# Changing a nanobody against an OB-fold protein

The target is an OB-fold nucleic acid binding domain-containing protein from a Deltaproteobacteria bacterium.

Target sequence: MARFRLKGKVVRFDKKSDKKLAMVVMKDSENQRHIPVWTPMFSDKVSLFEFLEAWENNTQVQVEGWLNIQPDGRIMLRAYRVDIESHFPHFVD

Starting nanobody, numbered sequentially along the chain: QVQLQESGGGLVQPGGSLRLSCAASGSLSRYFLVGWYRQAPGKQREQVATILRKGNANYADSVKGRFTISRDNAKNTVYLQMNSLKPEDTAVYYCNAERLPSRGGYEESWGQGTQVTVSS

A model of the two together, with the target as the first chain:
């Protein structure tokens, strides 16, 4: 199964009614493209709330996930990991 | 768990405006994500607008440019200003608040809903 890595900032999201997955739209730091990424609402390694925390603090995230090609040829990106990038390391404890 | 009470719904003509309010029974500042959802008869509930504690707002495409969400953590209240209303906006509007408690687990609270009807 193919993997992807993406660095960028959240610009919007769409929380689905089934409450298991959400779609986060990211602006890619390299290409400035808007890229939809699916995330679990809540899990041990990745959640919508980590993306939204970064958005609120205007910080970048690095996302890793699985790339799936749908039957109709569309590409679906599903995150399994998100890391919030910090410009100022002030966490000593 | 916070209790939410919506108000401000009603009957309005197309092109009109309404302002919805959602009052929380406790500290809304603990809720990272608050917002408005709506459900029309025979349809699934859909996201309308949501807002983070610091004011980052997120809108459904169908309402962008017409609706404005705001939150006043000091007053424990969330607002939805609805302008240029269309018959398609007719629905029950629900307030929602979500958080992750410090001991883990997802927490969510819903209001009872307020009816908005846009009809000539």
């Amino acid at each position: 199964m193919a993997r992807f890595r993406l660095k960028g900032k959240v610009v919007r999201f769409d929380k689905k009614s089934d409450k298991k997955l959400a779609m986060v739209v990211m602006k890619d730091s390299e290409n400035q493209r808007h890229i939809p990424v699916w995330t679990p609402m809540f899990s041990d390694k990745v959640s919508l709330f980590e993306f939204l925390e970064a958005w609120e603090n205007n910080t970048q995230v690095q996302v890793e996930g699985w790339l799936n090609i749908q039957p109709d040829g569309r590409i679906m990106l599903r995150a399994y990991r998100v890391d919030i990038e910090s410009h100022f390391p002030h966490f000593v404890d | 768990q916070v209790q939410l009470q919506e108000s401000g719904g009603g009957l309005v003509q197309p092109g009109g405006s309404l302002r919805l309010s959602c009052a929380a029974s406790g500290s809304l500042s603990r809720y990272f994500l608050v917002g408005w959802y709506r459900q029309a008869p025979g349809k699934q509930r859909e996201q309308v607008a949501t807002i983070l504690r610091k004011g980052n707002a997120n809108y459904a495409d169908s309402v962008k440019g017409r609706f404005t969400i705001s939150r006043d953590n000091a007053k424990n209240t969330v607002y939805l200003q609805m302008n240029s209303l269309k018959p398609e906006d007719t629905a029950v509007y629900y307030c929602n608040a979500e958080r992750l408690p410090s001991r883990g687990g997802y927490e969510e609270s819903w209001g009872q809903g307020t009816q908005v009807t846009v009809s000539s």

All structures and binding effects here are model predictions, not experimental findings.

## Leu100→Tyr

What does an aromatic ring do at this CDR3 position?

Prediction: Binding is essentially unchanged, by the model. Tyrosine lies against target Phe42 and Phe49 as leucine does, while binder Tyr106 loses contact with that same Phe49. The starting design remains the incumbent, the best so far and the basis for the next mutant.

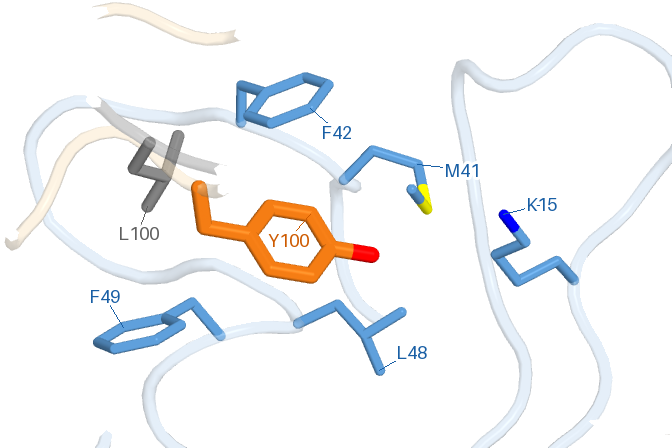
Leu100→Tyr, with the old side chain in gray, the new in orange, and target residues including Phe42 and Phe49 in blue. These views use one predicted model apiece and draw its polar contacts as dashes; the text follows the consensus of the predictions, so the two can differ.

## Lys54→Asn

How does a shorter, neutral side chain fare here in CDR2?

Prediction: The change is predicted to weaken binding and is dropped. Asparagine still touches and hydrogen-bonds to target Glu56, but lysine's hydrogen bond to target Asn57 disappears, perhaps for lack of reach.

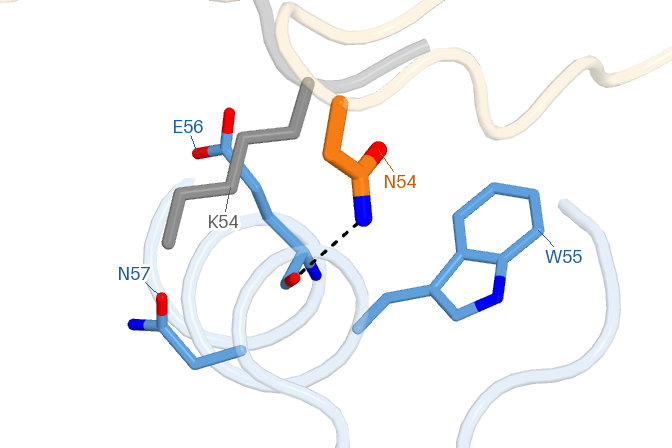
Lys54→Asn beside target Trp55, Glu56 and Asn57.

## Phe32→Leu + Leu52→Arg + Leu100→Ile

What follows from one change in each CDR?

Prediction: This mutant is far less likely to bind, by the model, and the incumbent stays. The nanobody can no longer be placed reliably. The original side chains cover target Phe42, Phe49, Leu52, Glu53 and Glu56, so disrupted packing is plausible, but no single change can be blamed.

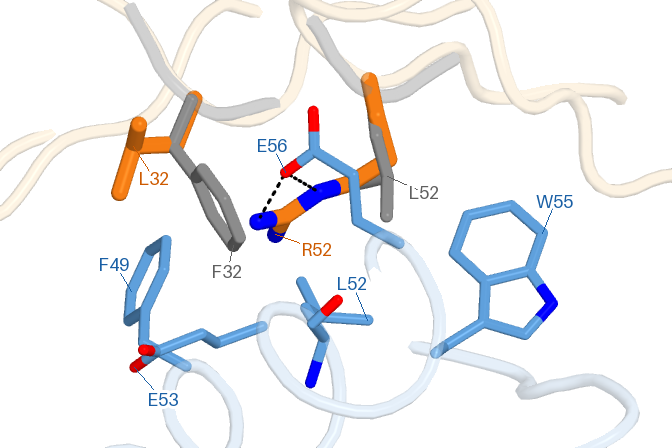
Leu52→Arg and Phe32→Leu with target Phe49, Leu52, Glu53, Trp55 and Glu56.

## Val34→Ala + Leu100→Tyr + Gly104→Ser

What if the tyrosine comes with a smaller CDR1 residue and a CDR3 serine?

Prediction: Together they are predicted to strengthen binding, and this mutant becomes the incumbent. Binder Tyr100 keeps target Phe49, leaves Phe42 and forms a backbone-to-backbone hydrogen bond with Val92. Binder Ser104 newly touches target Ser43, and neighboring Arg103 engages target Ser43 through Lys45. Binder position 34 makes no lasting contact either way. CDR3 appears to settle differently, which tyrosine alone does not achieve.

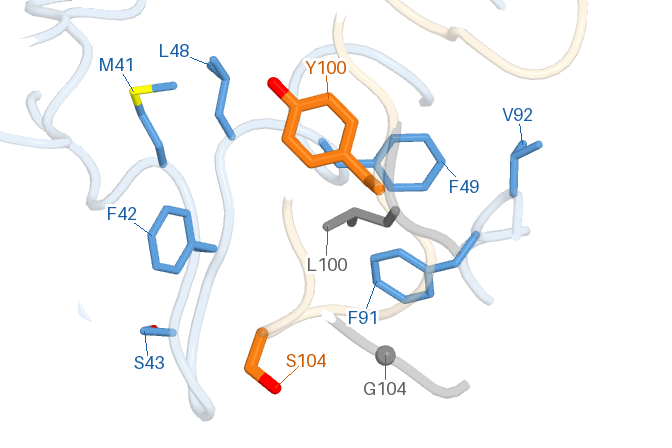
Leu100→Tyr and Gly104→Ser with target Phe42, Ser43, Phe49 and Val92.

## Phe32→Ile

What happens when a branched aliphatic side chain replaces this CDR1 ring?

Prediction: The mutant is more likely to bind, by the model, and is carried forward. Isoleucine touches the same target helix residues: Phe49, Leu52, Glu53 and Glu56. Binder Arg30, Leu33 and Asn56 gain contacts with target Val92, Leu52 and Glu56, respectively, suggesting that less bulk allows a closer fit.

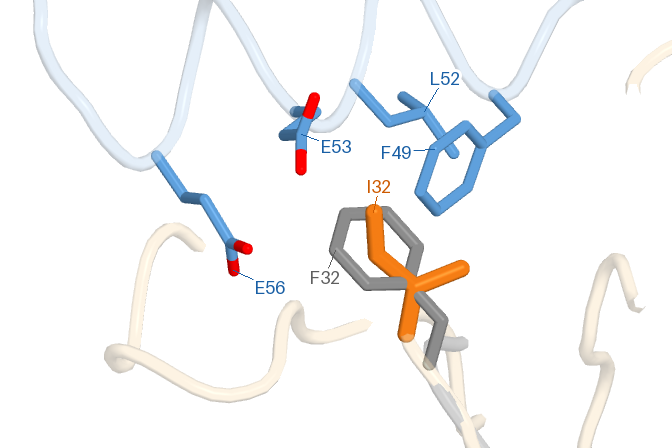
Phe32→Ile against target Phe49, Leu52, Glu53 and Glu56.

## Asn58→Thr

How does threonine compare with asparagine at the end of CDR2?

Prediction: Stronger binding is predicted, so Thr58 joins the incumbent. It preserves the packing and hydrogen bond with target Phe13 and adds contact with target Arg12, possibly because its branched shape suits this strand. Elsewhere, binder Arg53 gains a salt bridge to target Glu53, and binder Glu98 trades target Lys15 for Lys16.

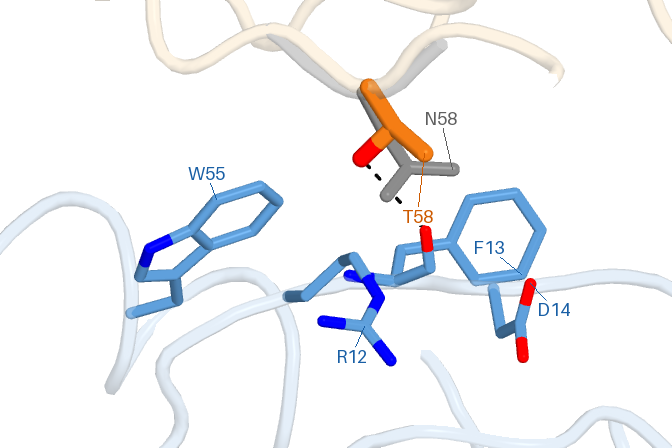
Asn58→Thr with target Arg12, Phe13, Asp14 and Trp55.

## Arg99→Lys

Does it matter which positive side chain occupies this CDR3 position?

Prediction: Lysine is predicted to weaken binding greatly and is not kept. Arginine hydrogen-bonds to the backbone of target Val92, whereas lysine finds no stable partner. Binder Arg30 also lets go of target Val92 and Asp93, so in this setting Arg99 may help secure the target's tail.

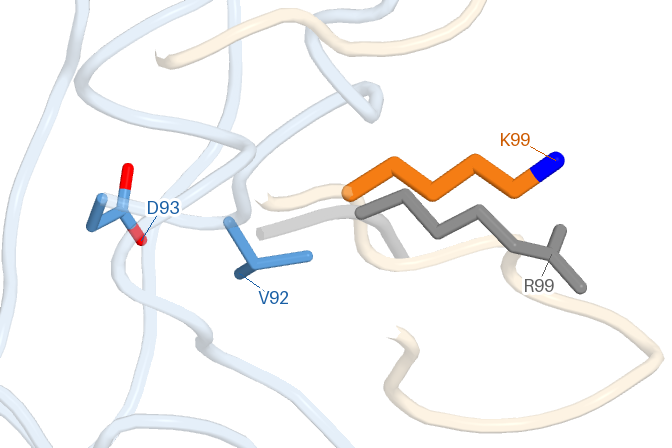
Arg99→Lys near target Val92 and Asp93.

## Tyr31→Phe

What comes of removing a hydroxyl in CDR1?

Prediction: By the model, this mutant is less likely to bind, and tyrosine stays. Neither ring consistently touches the target, so direct contacts do not explain the result. The effect may be indirect, since binder Arg30 and Arg99 lose their hydrogen bonds to the backbone of the target's tail.

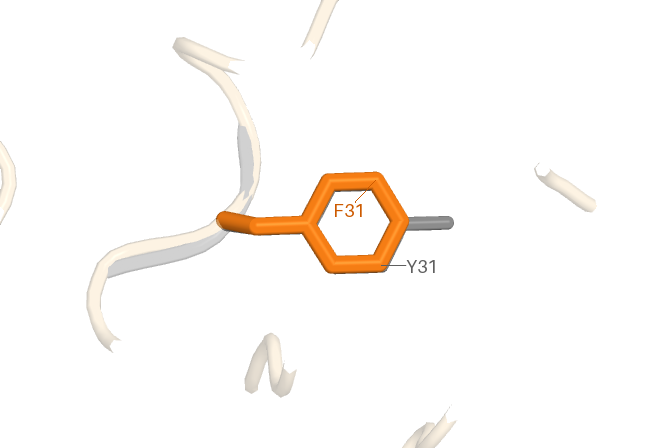
Tyr31→Phe, with no target residue close enough to draw.

## Arg53→Lys + Asn56→Met + Tyr106→Phe

How do two CDR2 changes combine with one in CDR3?

Prediction: Much weaker binding is predicted, leaving the incumbent in place. Binder Lys53 lacks arginine's salt bridges to target Glu53 and Glu56. Binder Met56 touches target Trp55 without asparagine's hydrogen bond, and binder Phe106 keeps target Phe42 but loses Met41. The missing polar bonds may matter, though the changes are not tested separately.

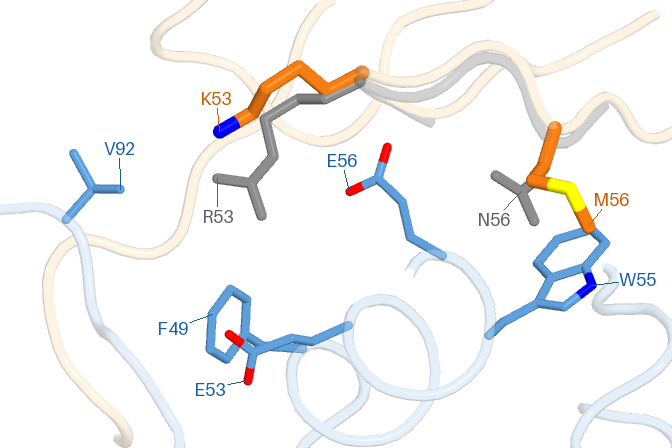
Arg53→Lys and Asn56→Met with target Glu53, Trp55 and Glu56.

## Ile32→Met + Arg99→Glu + Arg103→Met

What if CDR1 takes a methionine while two CDR3 arginines are replaced?

Prediction: The model makes this mutant far less likely to bind, and it is set aside. Binder Arg103 normally lies along target Ser43 through Val46 and forms a salt bridge with Glu50. Neither arginine's replacement holds the target, binder Met32 loses target Glu56, and the nanobody shifts. Removing positive charge near acidic target residues may contribute.

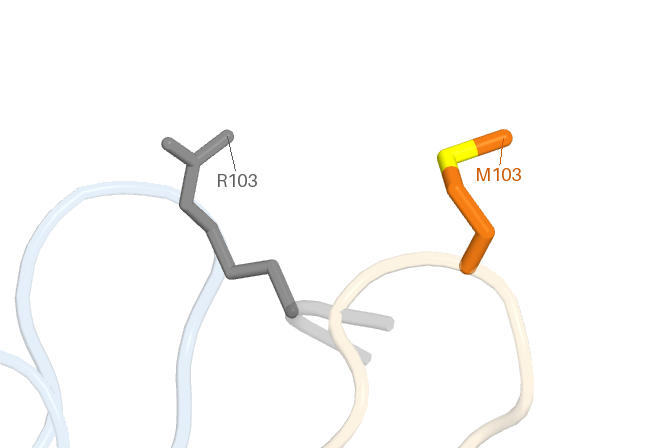
Arg103→Met, with the old binder overlaid on the new pose and no target residue near enough to draw.

## Tyr100→Asp

How does a small acid behave at this CDR3 position?

Prediction: Aspartate is predicted to weaken binding, so the incumbent stands. Tyrosine's contacts with target Phe49, Phe91 and Val92 vanish as the binder moves. The new carboxylate ends up near target Glu53, where like charges probably repel.

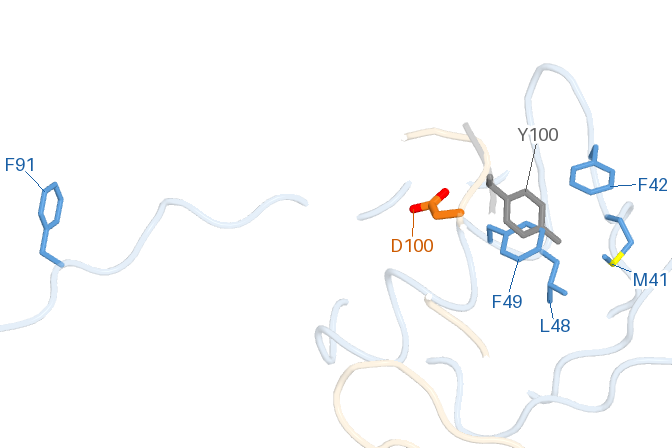
Tyr100→Asp with target Phe42, Phe49 and Phe91.

## Arg99→Lys + Tyr100→Leu + Arg103→Lys

What happens when three CDR3 changes leave the charge as it is?

Prediction: Binding becomes much less likely, by the model, and none is retained. The binder repositions, and neither lysine keeps a lasting contact. Binder Leu100 touches target Leu48 and Phe49 but lacks the backbone bond to Val92. Charge alone seems insufficient to hold this loop.

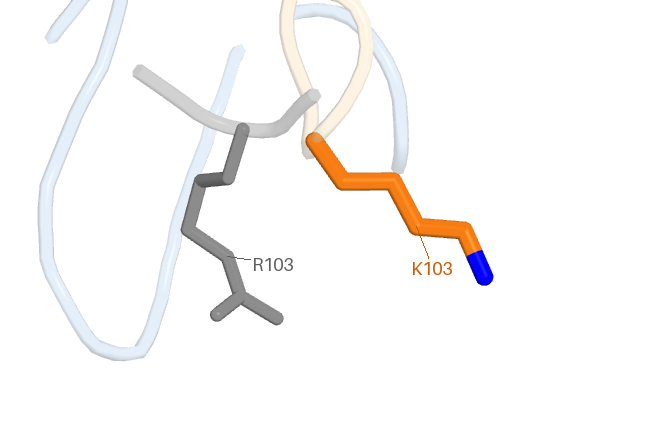
Arg103→Lys, with the old binder overlaid on the new pose and no target residue within drawing range.

## Leu52→Phe

What does a larger hydrophobic residue do here in CDR2?

Prediction: It is predicted to weaken binding sharply, and leucine remains. Binder Leu52 nestles against the target's own Leu52, Trp55 and Glu56. With phenylalanine, no dependable bound arrangement emerges. The mutant containing arginine here behaves similarly, suggesting limited room.

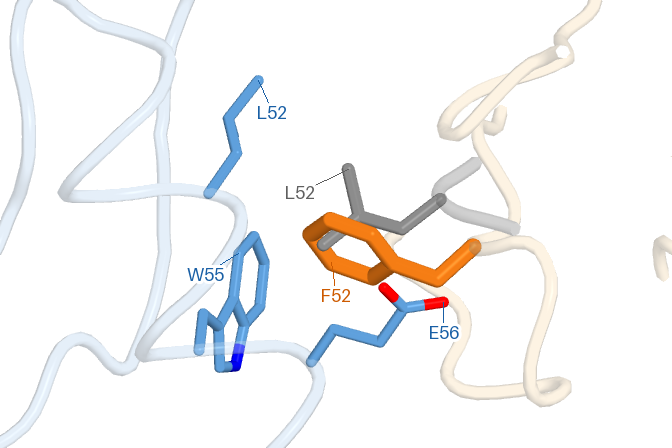
Binder Leu52→Phe with target Leu52, Trp55 and Glu56.

## Arg99→Lys + Gly105→Lys + Glu107→Tyr

How does Lys99 fare alongside two changes farther along CDR3?

Prediction: This combination is more likely to bind, by the model, and becomes the incumbent. Binder Lys99 touches target Asp93 instead of bonding to Val92. Binder Lys105 only grazes target Phe42, and position 107 still has no regular partner. These contacts do not explain the gain. Because Lys99 alone is strongly unfavorable, its companions presumably compensate, perhaps through a more positive loop.

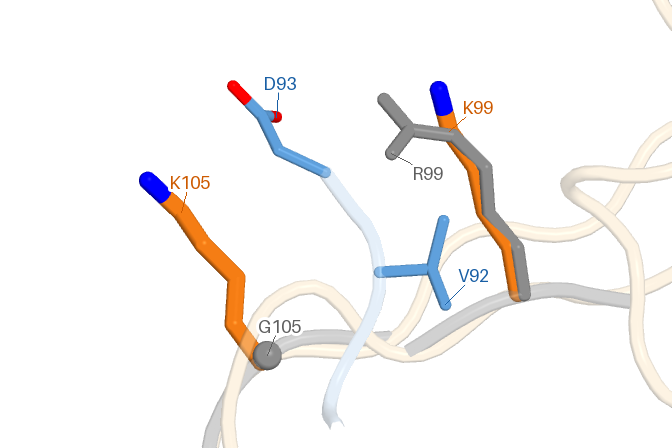
Arg99→Lys and Gly105→Lys with target Val92 and Asp93.

## Tyr100→Lys

What about a positive charge in place of this CDR3 ring?

Prediction: A large weakening of binding is predicted, and the change is discarded. Lysine still touches target Phe49 and forms a salt bridge with Glu53, but the backbone bond to target Val92 is lost and the binder shifts. The new ion pair apparently cannot make up for the disturbed fit.

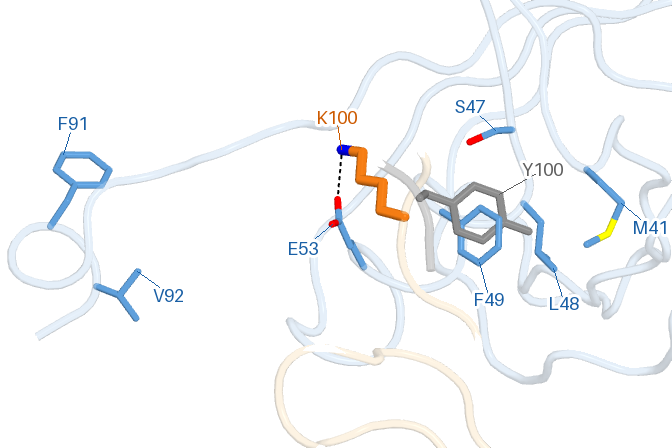
Tyr100→Lys with target Phe49, Glu53 and Val92.

## Tyr100→Leu

What does restoring the original CDR3 leucine do now?

Prediction: The mutant is far less likely to bind, by the model, so tyrosine stays. Leucine retains target Phe49 but loses the backbone bond to Val92, which binder Arg30 also stops touching. Leucine and tyrosine are about equal in the starting design, so the later loop arrangement seems to depend on tyrosine.

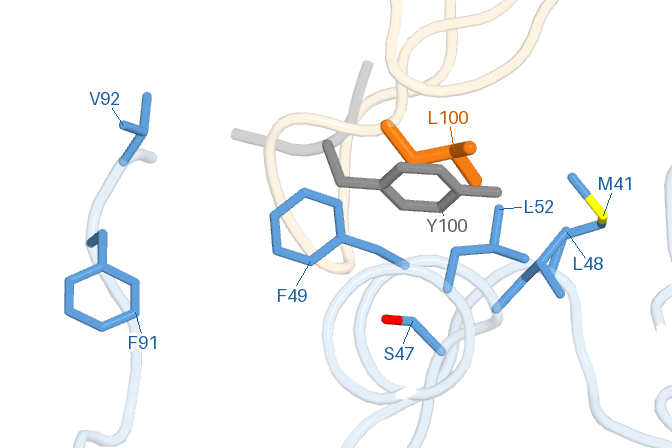
Tyr100→Leu with target Phe49, Phe91 and Val92.

## What the predictions favor

The best design carries Phe32→Ile + Val34→Ala + Asn58→Thr + Arg99→Lys + Leu100→Tyr + Gly104→Ser + Gly105→Lys + Glu107→Tyr. By the model, it is far more likely to bind than the start, and its interface is confidently predicted.

Final sequence: QVQLQESGGGLVQPGGSLRLSCAASGSLSRYILAGWYRQAPGKQREQVATILRKGNATYADSVKGRFTISRDNAKNTVYLQMNSLKPEDTAVYYCNAEKYPSRSKYYESWGQGTQVTVSS

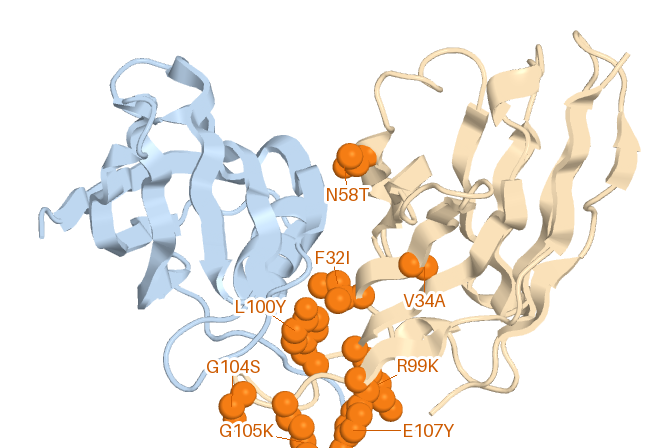
The final complex, with the target pale blue, the binder pale orange and side chains that differ from the start as orange spheres.

Against the target helix from Phe49 to Asn57, the predictions favor compact hydrophobic residues, binder Ile32 and Leu52, bordered by positive Arg53 and Lys54 and polar Asn56. A small, branched Thr58 on the binder suits the target strand at Phe13.

In CDR3, they favor Tyr100, linking target Phe49 and Val92, and Arg103, spanning the target's Ser43 loop and Glu50, although that arginine is never changed alone. Binder Lys99 is favored only alongside Lys105 and Tyr107.

They argue against extra bulk at binder position 52, asparagine at 54, charged residues or a return to leucine at 100, and removing the hydroxyl of Tyr31, even though that residue makes no lasting contact with the target.